Mutating a minibinder against a Streptococcus pneumoniae peptidoglycan binding-like domain-containing protein

Target sequence: MVDRARMLLVQHFLHAFGILHNAPDGSWGPISINACKFYQAHNNLQQTGLPDEATFVSIVNKSFLAGSR

Starting 93-residue binder: SNEEIRFDRSFLRVLENILNKLERGMEKGIPAEIKLRTAKRVLGVVKEMLREAVEAGDDPERIRILRRIVRVLERIIAVLERIIEEQRAAAQQ

Predicted starting complex, target first:
């Protein structure tokens, strides 16, 4: 189970992309699940709706290196 | 836990790679201001994770990884601030 701190981290990245509009609070409800699935779908990841390791690595990279190509 | 350490270690490795690319001037895409704001918010979350881990007496290995994450994020922030200043100076030419 991913703890609240990691959920909060991913929410900050989703919020920075404009995918999550609610303030990051560490709660992983339907809005966070849908935002996560949206990111996953657009980045060729399994649409688990969960901030799994693959999603986390992808979103951290994209947050700082996106559009480098 | 071992799962927490694995996750934090993956985070550290990704951030180290990002720092290396930013130092080489390979930063592109999203404006540096947005990256800086994001890095500062993320640094705040990790500092809170570190404070909680220390207070709880968490695994020393996890605490060491979290401290390294903080240091790498601080370096990323410093590089982004320099990039923004350089871009501002270039725009004045």
């Amino acid at each position: 189970m991913v703890d609240r701190a990691r959920m909060l981290l991913v929410q900050h990245f989703l919020h920075a992309f404009g995918i999550l509009h609610n303030a990051p609070d560490g709660s992983w409800g339907p809005i966070s699940i849908n935002a996560c699935k949206f990111y996953q779908a657009h980045n060729n990841l399994q649409q688990t709706g969960l901030p799994d390791e693959a999603t986390f690595v992808s979103i951290v990279n994209k947050s700082f290196l996106a559009g480098s190509r | 836990s071992n799962e927490e350490i694995r996750f934090d270690r993956s985070f550290l490795r990704v951030l180290e790679n990002i720092l290396n690319k930013l130092e080489r001037g390979m930063e592109k895409g999203i404006p540096a201001e947005i990256k800086l704001r994001t890095a500062k918010r993320v640094l705040g979350v990790v500092k809170e994770m570190l404070r909680e881990a220390v207070e709880a007496g968490d695994d020393p290995e996890r605490i060491r990884i979290l401290r390294r994450i903080v240091r790498v994020l601080e370096r990323i922030i410093a590089v982004l601030e320099r990039i923004i200043e350089e871009q501002r100076a270039a725009a004045q030419q």

All structures and binding effects here come from computation, not measurement.

Problem. Each mutant is compared with the template, the best binder so far. Binder Val14, in helix 1, packs against target Val57 and Val60. Claim: Val14Thr and the template are predicted to bind about equally. True or false?

Solution. False; predicted binding is far worse, with no reliable pose. Threonine replaces a methyl with a hydroxyl, which may suit this nonpolar patch poorly in the starting design.

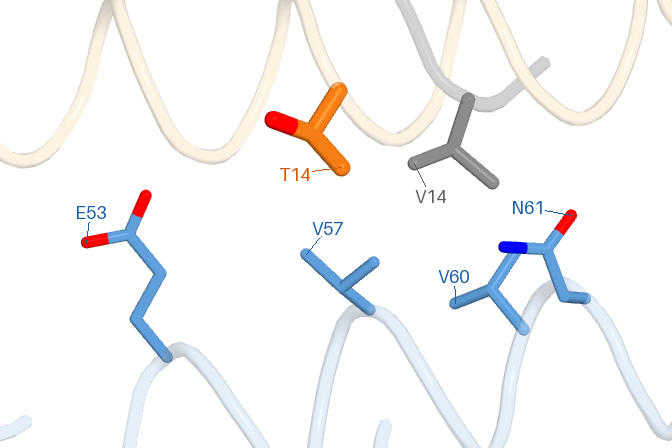
Val14Thr overlaid on the template's pose near target Val57 and Val60, with the old side chain gray, the new orange and target residues blue. Throughout, dashed lines are the polar contacts of just the one model drawn; the text follows the consensus of the predictions, so the two can differ.

Problem. Binder loop residue Glu27 has no steady target contact. Does Glu27Asn reduce predicted affinity?

Solution. Yes, sharply, and the model cannot place the binder with confidence. The contacts do not explain why.

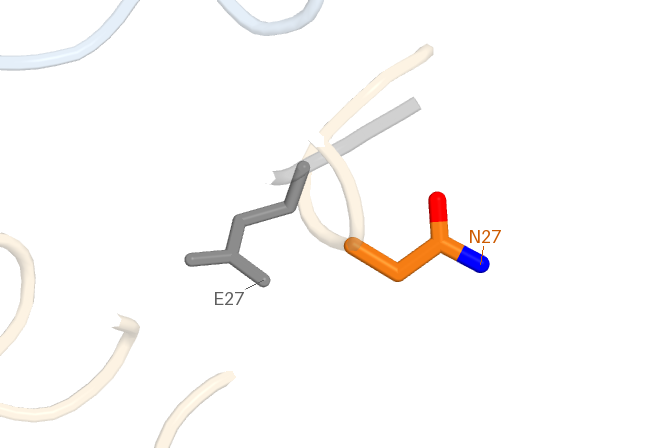
Glu27Asn, with no target residue close enough to show.

Problem. Binder Lys40, in helix 2, makes no lasting contact with the target. Tell me whether Lys40Gln affects predicted binding.

Solution. It doesn't appear to. Glutamine also stays clear of the target, so this charge seems dispensable. The template stands.

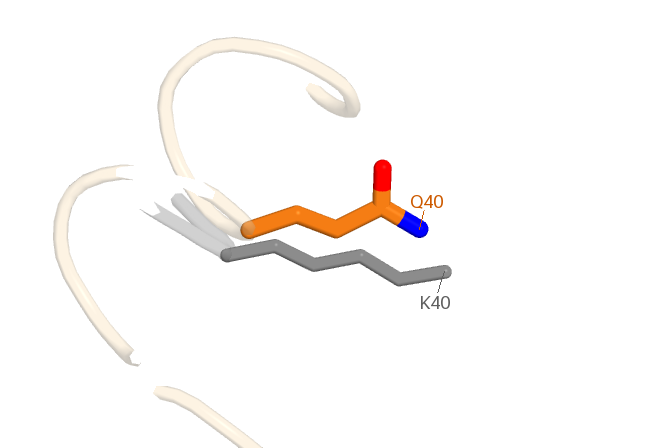
Lys40Gln, with no target residue in range.

Problem. Binder loop residue Gly29 grazes target Ala66 and Gly67, while Arg41 in helix 2 rests on target His12. Describe how Gly29Ala+Arg41Glu binds compared with the template.

Solution. It is predicted to bind much more weakly and has no dependable pose. A less flexible loop or the reversed charge could be responsible.

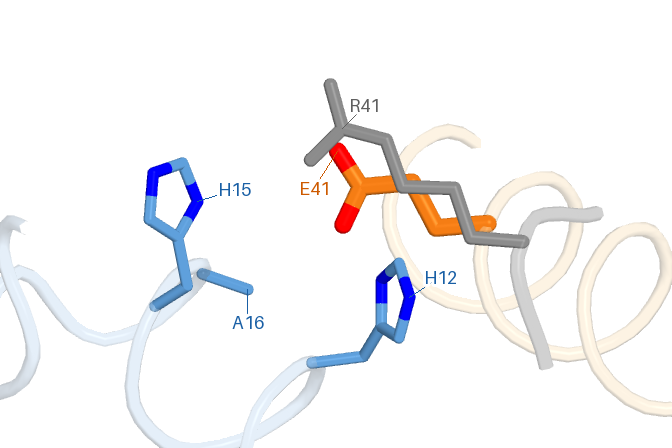
Arg41Glu beside target His12, His15 and Ala16.

Problem. Binder Val14 touches target Val57 and Val60, Arg41 touches target His12, and Met49 in helix 2 touches target Ala5. Might Val14Tyr+Arg41Thr+Met49Phe be expected to bind more poorly?

Solution. Yes, far poorer binding is expected, and no convincing pose emerges. The aromatic rings may crowd the interface, but no mutation can be singled out.

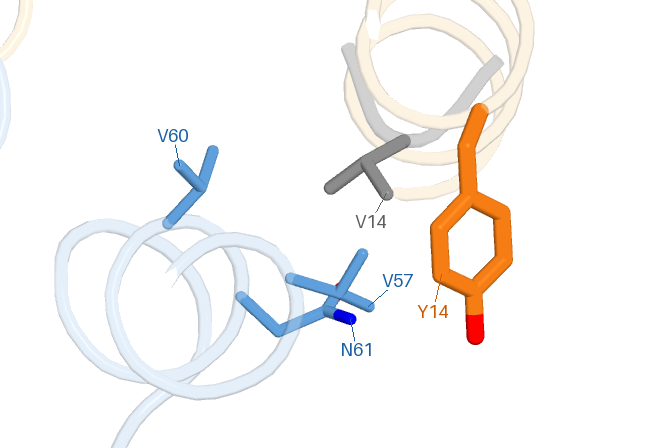
Val14Tyr overlaid on the template's pose near target Val57, Val60 and Asn61.

Problem. Binder loop residue Lys28 brushes target Ala66, Gly67 and Ser68. Claim: Lys28Gly leaves predicted binding about equal. True or false?

Solution. False; the mutant is predicted to bind better and becomes the template. Gly28 forms a backbone-to-backbone hydrogen bond with target Phe64. Binder Ile30, Ile34 and Leu80 gain packing on target Ser63, Ala16 and Phe64, respectively. Glycine allows backbone angles that other residues disfavor, probably letting the loop settle closer.

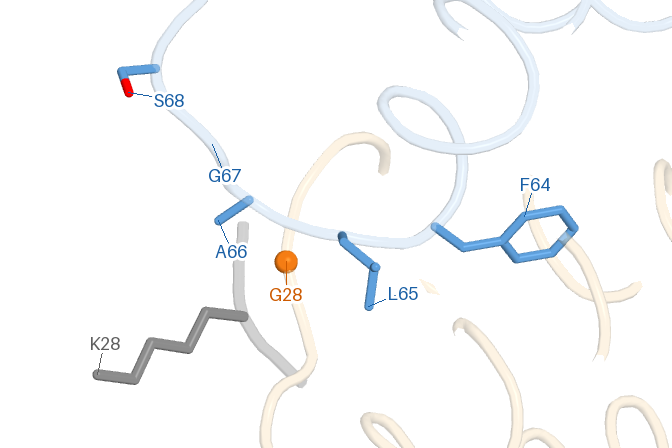
Lys28Gly beside target residues Phe64 through Ser68.

Problem. Three binder residues make glancing contacts: Asn17 (helix 1) with target Asn61 and Leu65, Leu22 (helix 1) with target Phe64 and Leu65, and Val46 (helix 2) with target Leu9. Does Asn17Gln+Leu22Val+Val46Ala reduce predicted affinity?

Solution. Yes, it does. Gln17 only grazes target Asn61, and Val22 and Ala46 lose touch. Despite a new backbone hydrogen bond at binder Ile30, packing on target Val60 and Phe64 thins. The smaller side chains may support the interface less well.

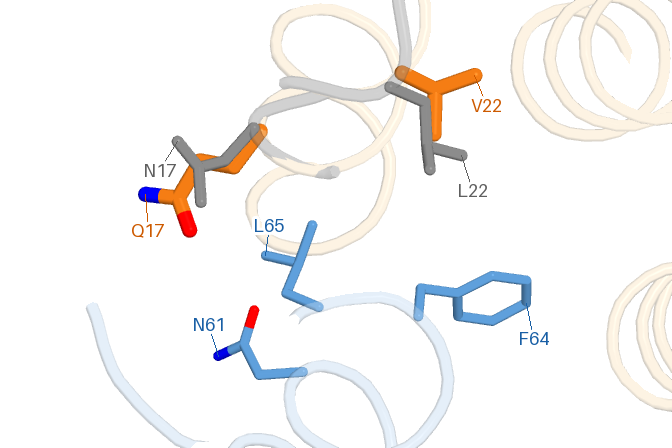
Asn17Gln and Leu22Val near target Asn61, Phe64 and Leu65.

Problem. Binder Lys35, in helix 2, lies against target Phe64 and hydrogen-bonds to its backbone. Tell me whether Lys35Pro affects predicted binding.

Solution. It seems to: binding weakens. Proline keeps the packing but cannot donate the hydrogen bond, and binder Ile30 leaves target Phe17 and Ser63. The missing bond or a distorted helix is the likely cost.

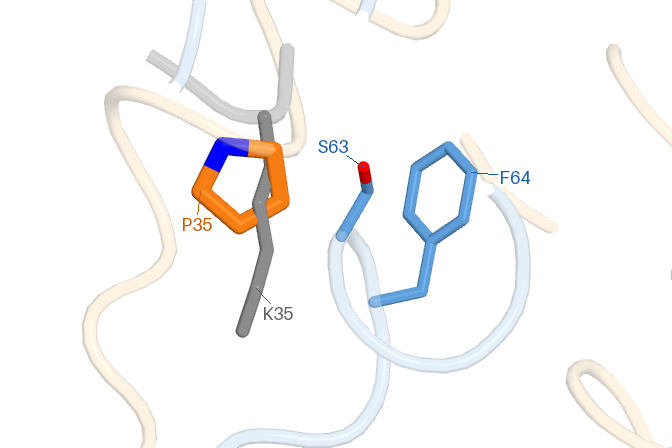
Lys35Pro beside target Ser63 and Phe64.

Problem. Binder Asn17 grazes target Asn61 and Leu65, loop residue Met26 grazes that same leucine, and Leu80 in helix 3 packs against target Phe64. Describe how Asn17Leu+Met26Glu+Leu80Ala compares with the template.

Solution. It is predicted to bind more weakly, despite new contacts from binder Ile18 and Gly29. Glu26 still brushes target Leu65, but Leu17 and Ala80 have no steady partner. Uncovering target Phe64 is one plausible cause among the three changes.

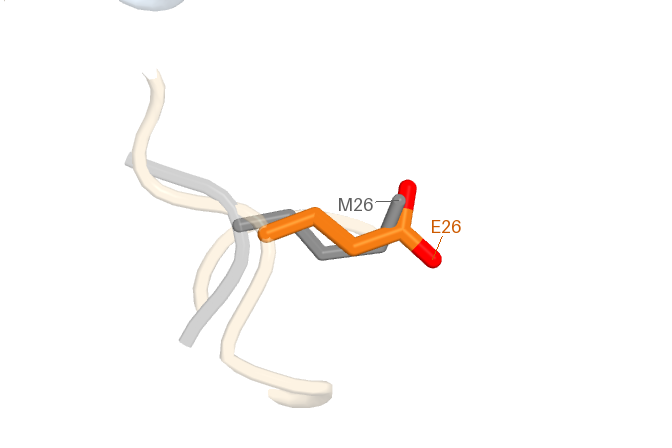
Met26Glu, with no target residue near enough to draw.

Problem. Along binder helix 1, Phe7 meets target Arg6 and Phe56, Val14 meets target Val57 and Val60, and Ile18 meets target Val60, Phe64 and Leu65. Might Phe7Val+Val14Ile+Ile18Val be expected to bind more poorly?

Solution. Yes, much more poorly. The pose shifts: Val7 loses contact, Ile14 moves to target Glu53 and Phe56, and Val18 to target Val57 and Val60. Polar links to target Arg6 and Glu53 break. All three replacements are hydrophobic, which suggests that shape matters too.

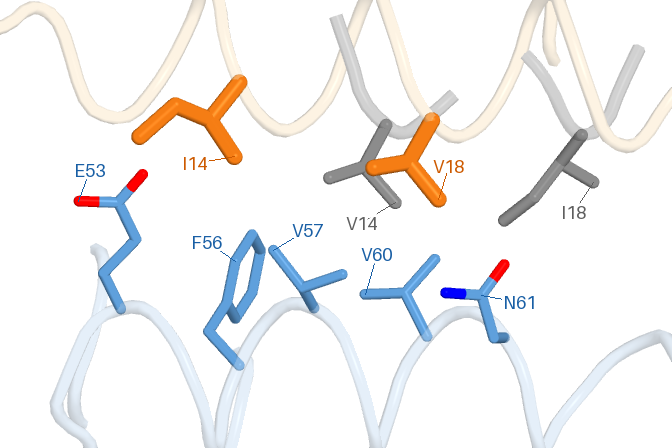
Val14Ile and Ile18Val near target Glu53, Phe56, Val57 and Val60, with the old binder overlaid on the new pose.

Problem. Binder loop residue Ile30 packs against target Ala16, Phe17 and Ser63. In helix 2, Glu33 has no steady partner and Met49 touches target Ala5. Claim: Ile30Arg+Glu33Pro+Met49Ala is predicted to bind about as well as the template. True or false?

Solution. False; it should bind better, and it becomes the template. Arg30 lies on target Phe17 and hydrogen-bonds to the backbone of target Ala16, which binder Ile34 and Thr38 release. Pro33 stays off the target, and Ala49 just brushes target Ala5. The new bond may help, as may proline stiffening the start of the helix, but neither is tested alone.

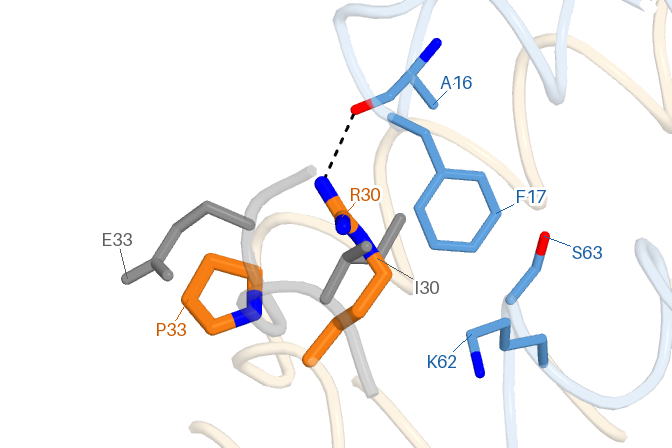
Ile30Arg and Glu33Pro with target Ala16, Phe17, Lys62 and Ser63.

Problem. Binder Ala39, in helix 2, sits against target Phe64. Does Ala39Ile reduce predicted affinity?

Solution. Yes. Isoleucine keeps that contact, but the pose moves. Binder Ile34 and Thr38 gain packing, while Arg30 and Lys35 lose their hydrogen bonds to the target backbone. There seems to be little room for a branched side chain.

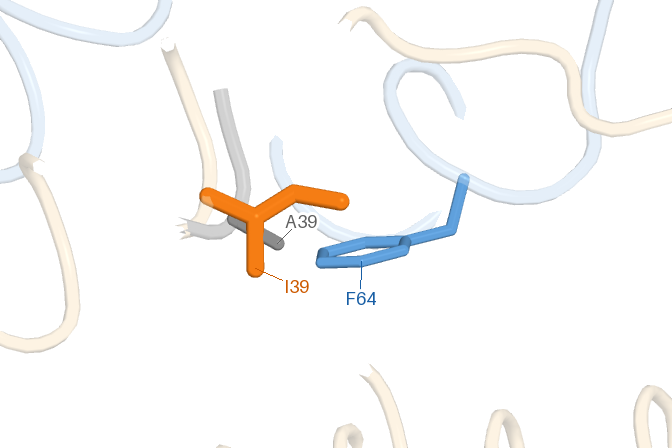
Ala39Ile against target Phe64.

Problem. Binder Val14 covers target Val57 and Val60, and Lys21 in helix 1 rests on target Leu65. Tell me whether Val14Thr+Lys21His affects predicted binding.

Solution. It doesn't appear to, so the template stands. Thr14 retains only target Val60, and His21 keeps target Leu65. Val14Thr alone was very costly earlier. The improved template may cushion it, or His21 may compensate.

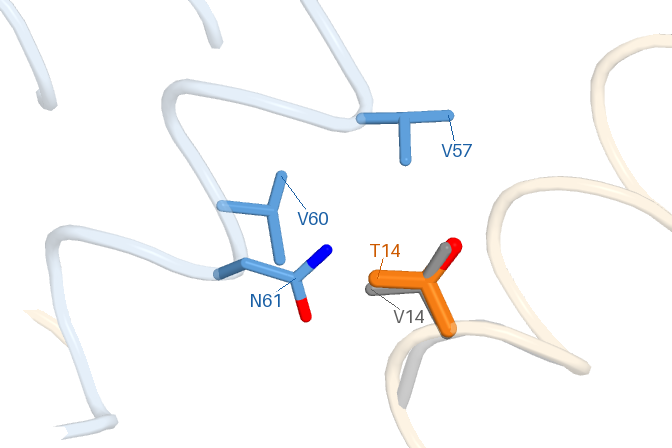
Val14Thr near target Val57, Val60 and Asn61.

Problem. Binder Ser10, in helix 1, hydrogen-bonds to target Glu53. Describe how Ser10Ala compares with the template.

Solution. It is predicted to bind about equally and is not kept. Alanine packs against target Glu53, and binder Arg30 gains target Ser63. The hydrogen bond may add little because water can satisfy the glutamate instead.

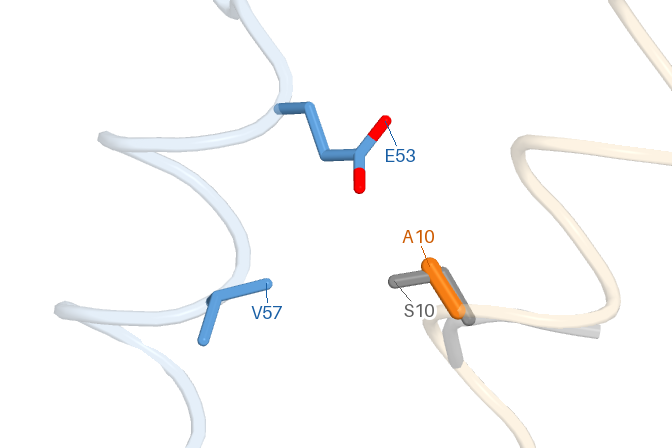
Ser10Ala near target Glu53 and Val57.

Problem. Binder Asn17 brushes target Asn61 and Leu65, and Val45 in helix 2 packs against target Leu8 and Leu9. Might Asn17Tyr+Val45Tyr be expected to bind more poorly?

Solution. Yes, far more poorly. Yet Tyr17 packs on target Leu65, Tyr45 keeps both leucines, and binder Phe7 gains target Glu53. These contacts do not account for the drop, though the bulky rings may fit awkwardly.

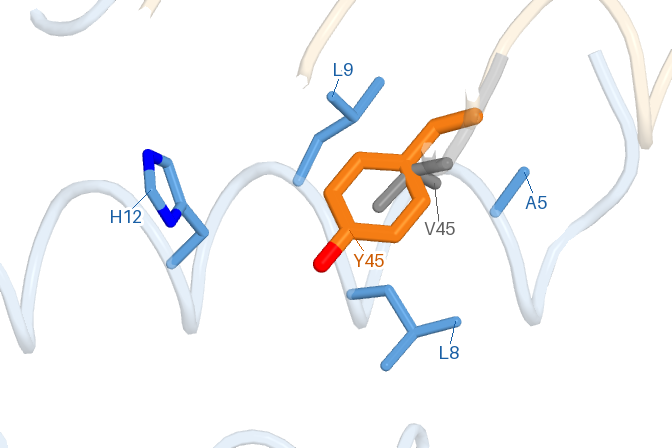
Val45Tyr among target Ala5, Leu8, Leu9 and His12.

Problem. Binder Glu3, early in helix 1, lightly touches target Arg6. Claim: Glu3Ile leaves predicted binding about equal. True or false?

Solution. False; predicted binding is far worse, with no trustworthy pose. Losing a negative charge near the arginine may matter, although so faint a contact hardly explains so large a loss.

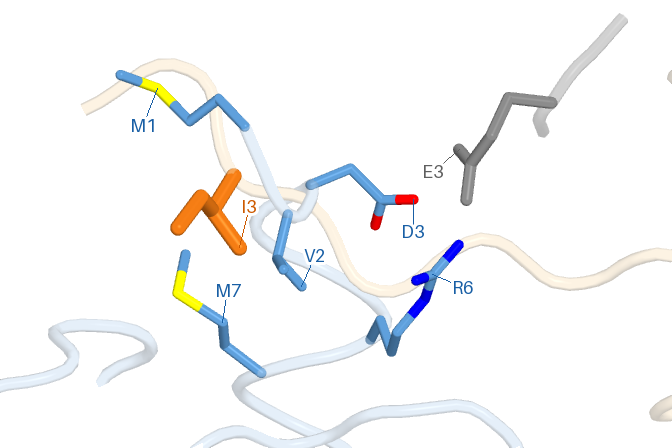
Glu3Ile overlaid on the template's pose near target Val2, Asp3 and Arg6.

Problem. Binder Glu4, in helix 1, lies near the like-charged target Asp3. Binder Arg30 touches target Phe17 and hydrogen-bonds to the backbone of target Ala16. Does Glu4Gln+Arg30Leu reduce predicted affinity?

Solution. No, it raises it, and this mutant becomes the template. Gln4 hydrogen-bonds to target Asp3. Leu30 packs against target Ala16, Phe17 and Ser63, forming a backbone hydrogen bond with the serine. Binder Ile34 and Thr38 regain target Ala16. Relieved repulsion and closer nonpolar packing could each contribute.

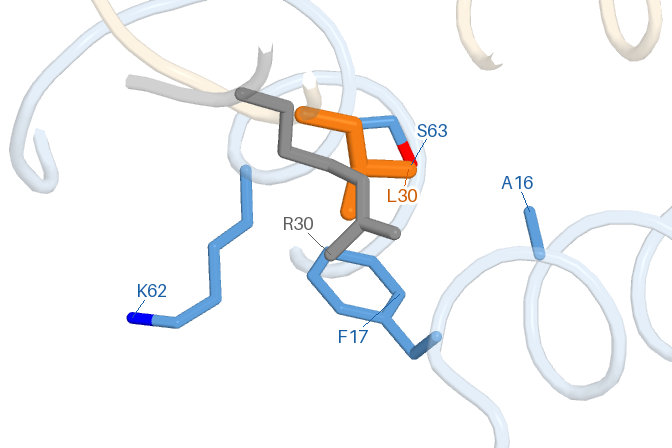
Arg30Leu among target Ala16, Phe17, Lys62 and Ser63.

Problem. Binder Gln4 hydrogen-bonds to target Asp3, Phe7 lies against target Arg6, Glu53 and Phe56, and Ala39 meets target Phe64. Tell me whether Gln4Asp+Phe7Met+Ala39Val affects predicted binding.

Solution. It seems to: binding weakens greatly. Asp4 only grazes target Asp3 and Arg4, Met7 moves to target Ala5 and Leu9, and Val39 stays on target Phe64. Binder Ser10 leaves target Glu53 as helix 1 changes partners. Renewed repulsion, the lost ring and crowding at binder position 39 are all possible causes.

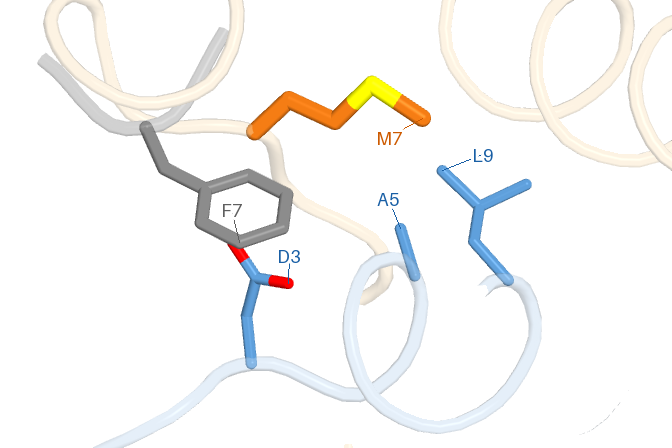
Phe7Met near target Asp3, Ala5 and Leu9, with the old binder overlaid on the new pose.

The best design carries Glu4Gln+Lys28Gly+Ile30Leu+Glu33Pro+Met49Ala. It has a confidently modelled interface and is predicted to bind far better than the starting binder.

Final sequence: SNEQIRFDRSFLRVLENILNKLERGMEGGLPAPIKLRTAKRVLGVVKEALREAVEAGDDPERIRILRRIVRVLERIIAVLERIIEEQRAAAQQ

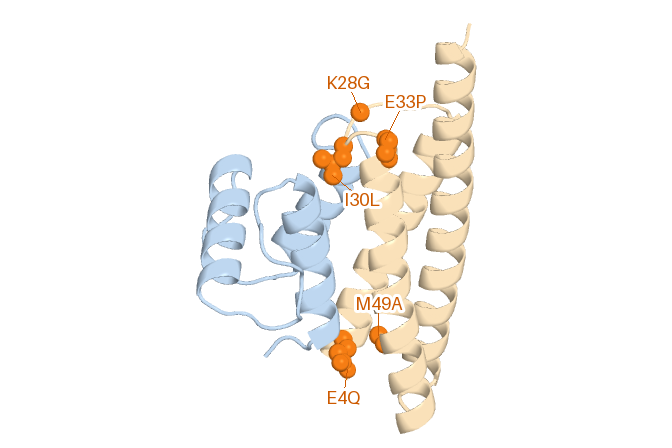
The final complex, with the target pale blue, the binder pale orange and side chains that differ from the start as orange spheres.

The predictions favor a closely fitted, mostly nonpolar interface. In binder helix 1, Phe7 and Phe11 cover target Phe56, Val14 covers target Val57 and Val60, and Ile18 reaches target Val60, Phe64 and Leu65. In helix 2, binder Thr38, Val42 and Val45 together cover target Leu8, Leu9, Phe13 and Ala16, while Arg41 rests on target His12.

Around target Phe64, the models prefer a flexible glycine at binder position 28, a hydrogen-bonding lysine at 35 and a small alanine at 39. Binder Leu30 against target Phe17 and neutral Gln4 beside target Asp3 are favored as a pair. Binder Arg62 forms a salt bridge with that same aspartate, whereas Ser10 and Lys40 appear replaceable.

The predictions argue against Pro35, Ile39, Ile3 and Asn27 in the binder, the last two for unclear reasons. On the weaker evidence of combined mutations, they also discourage replacing Phe7, trimming the hydrophobic residues around target Phe64, and placing tyrosine at binder positions 14, 17 or 45.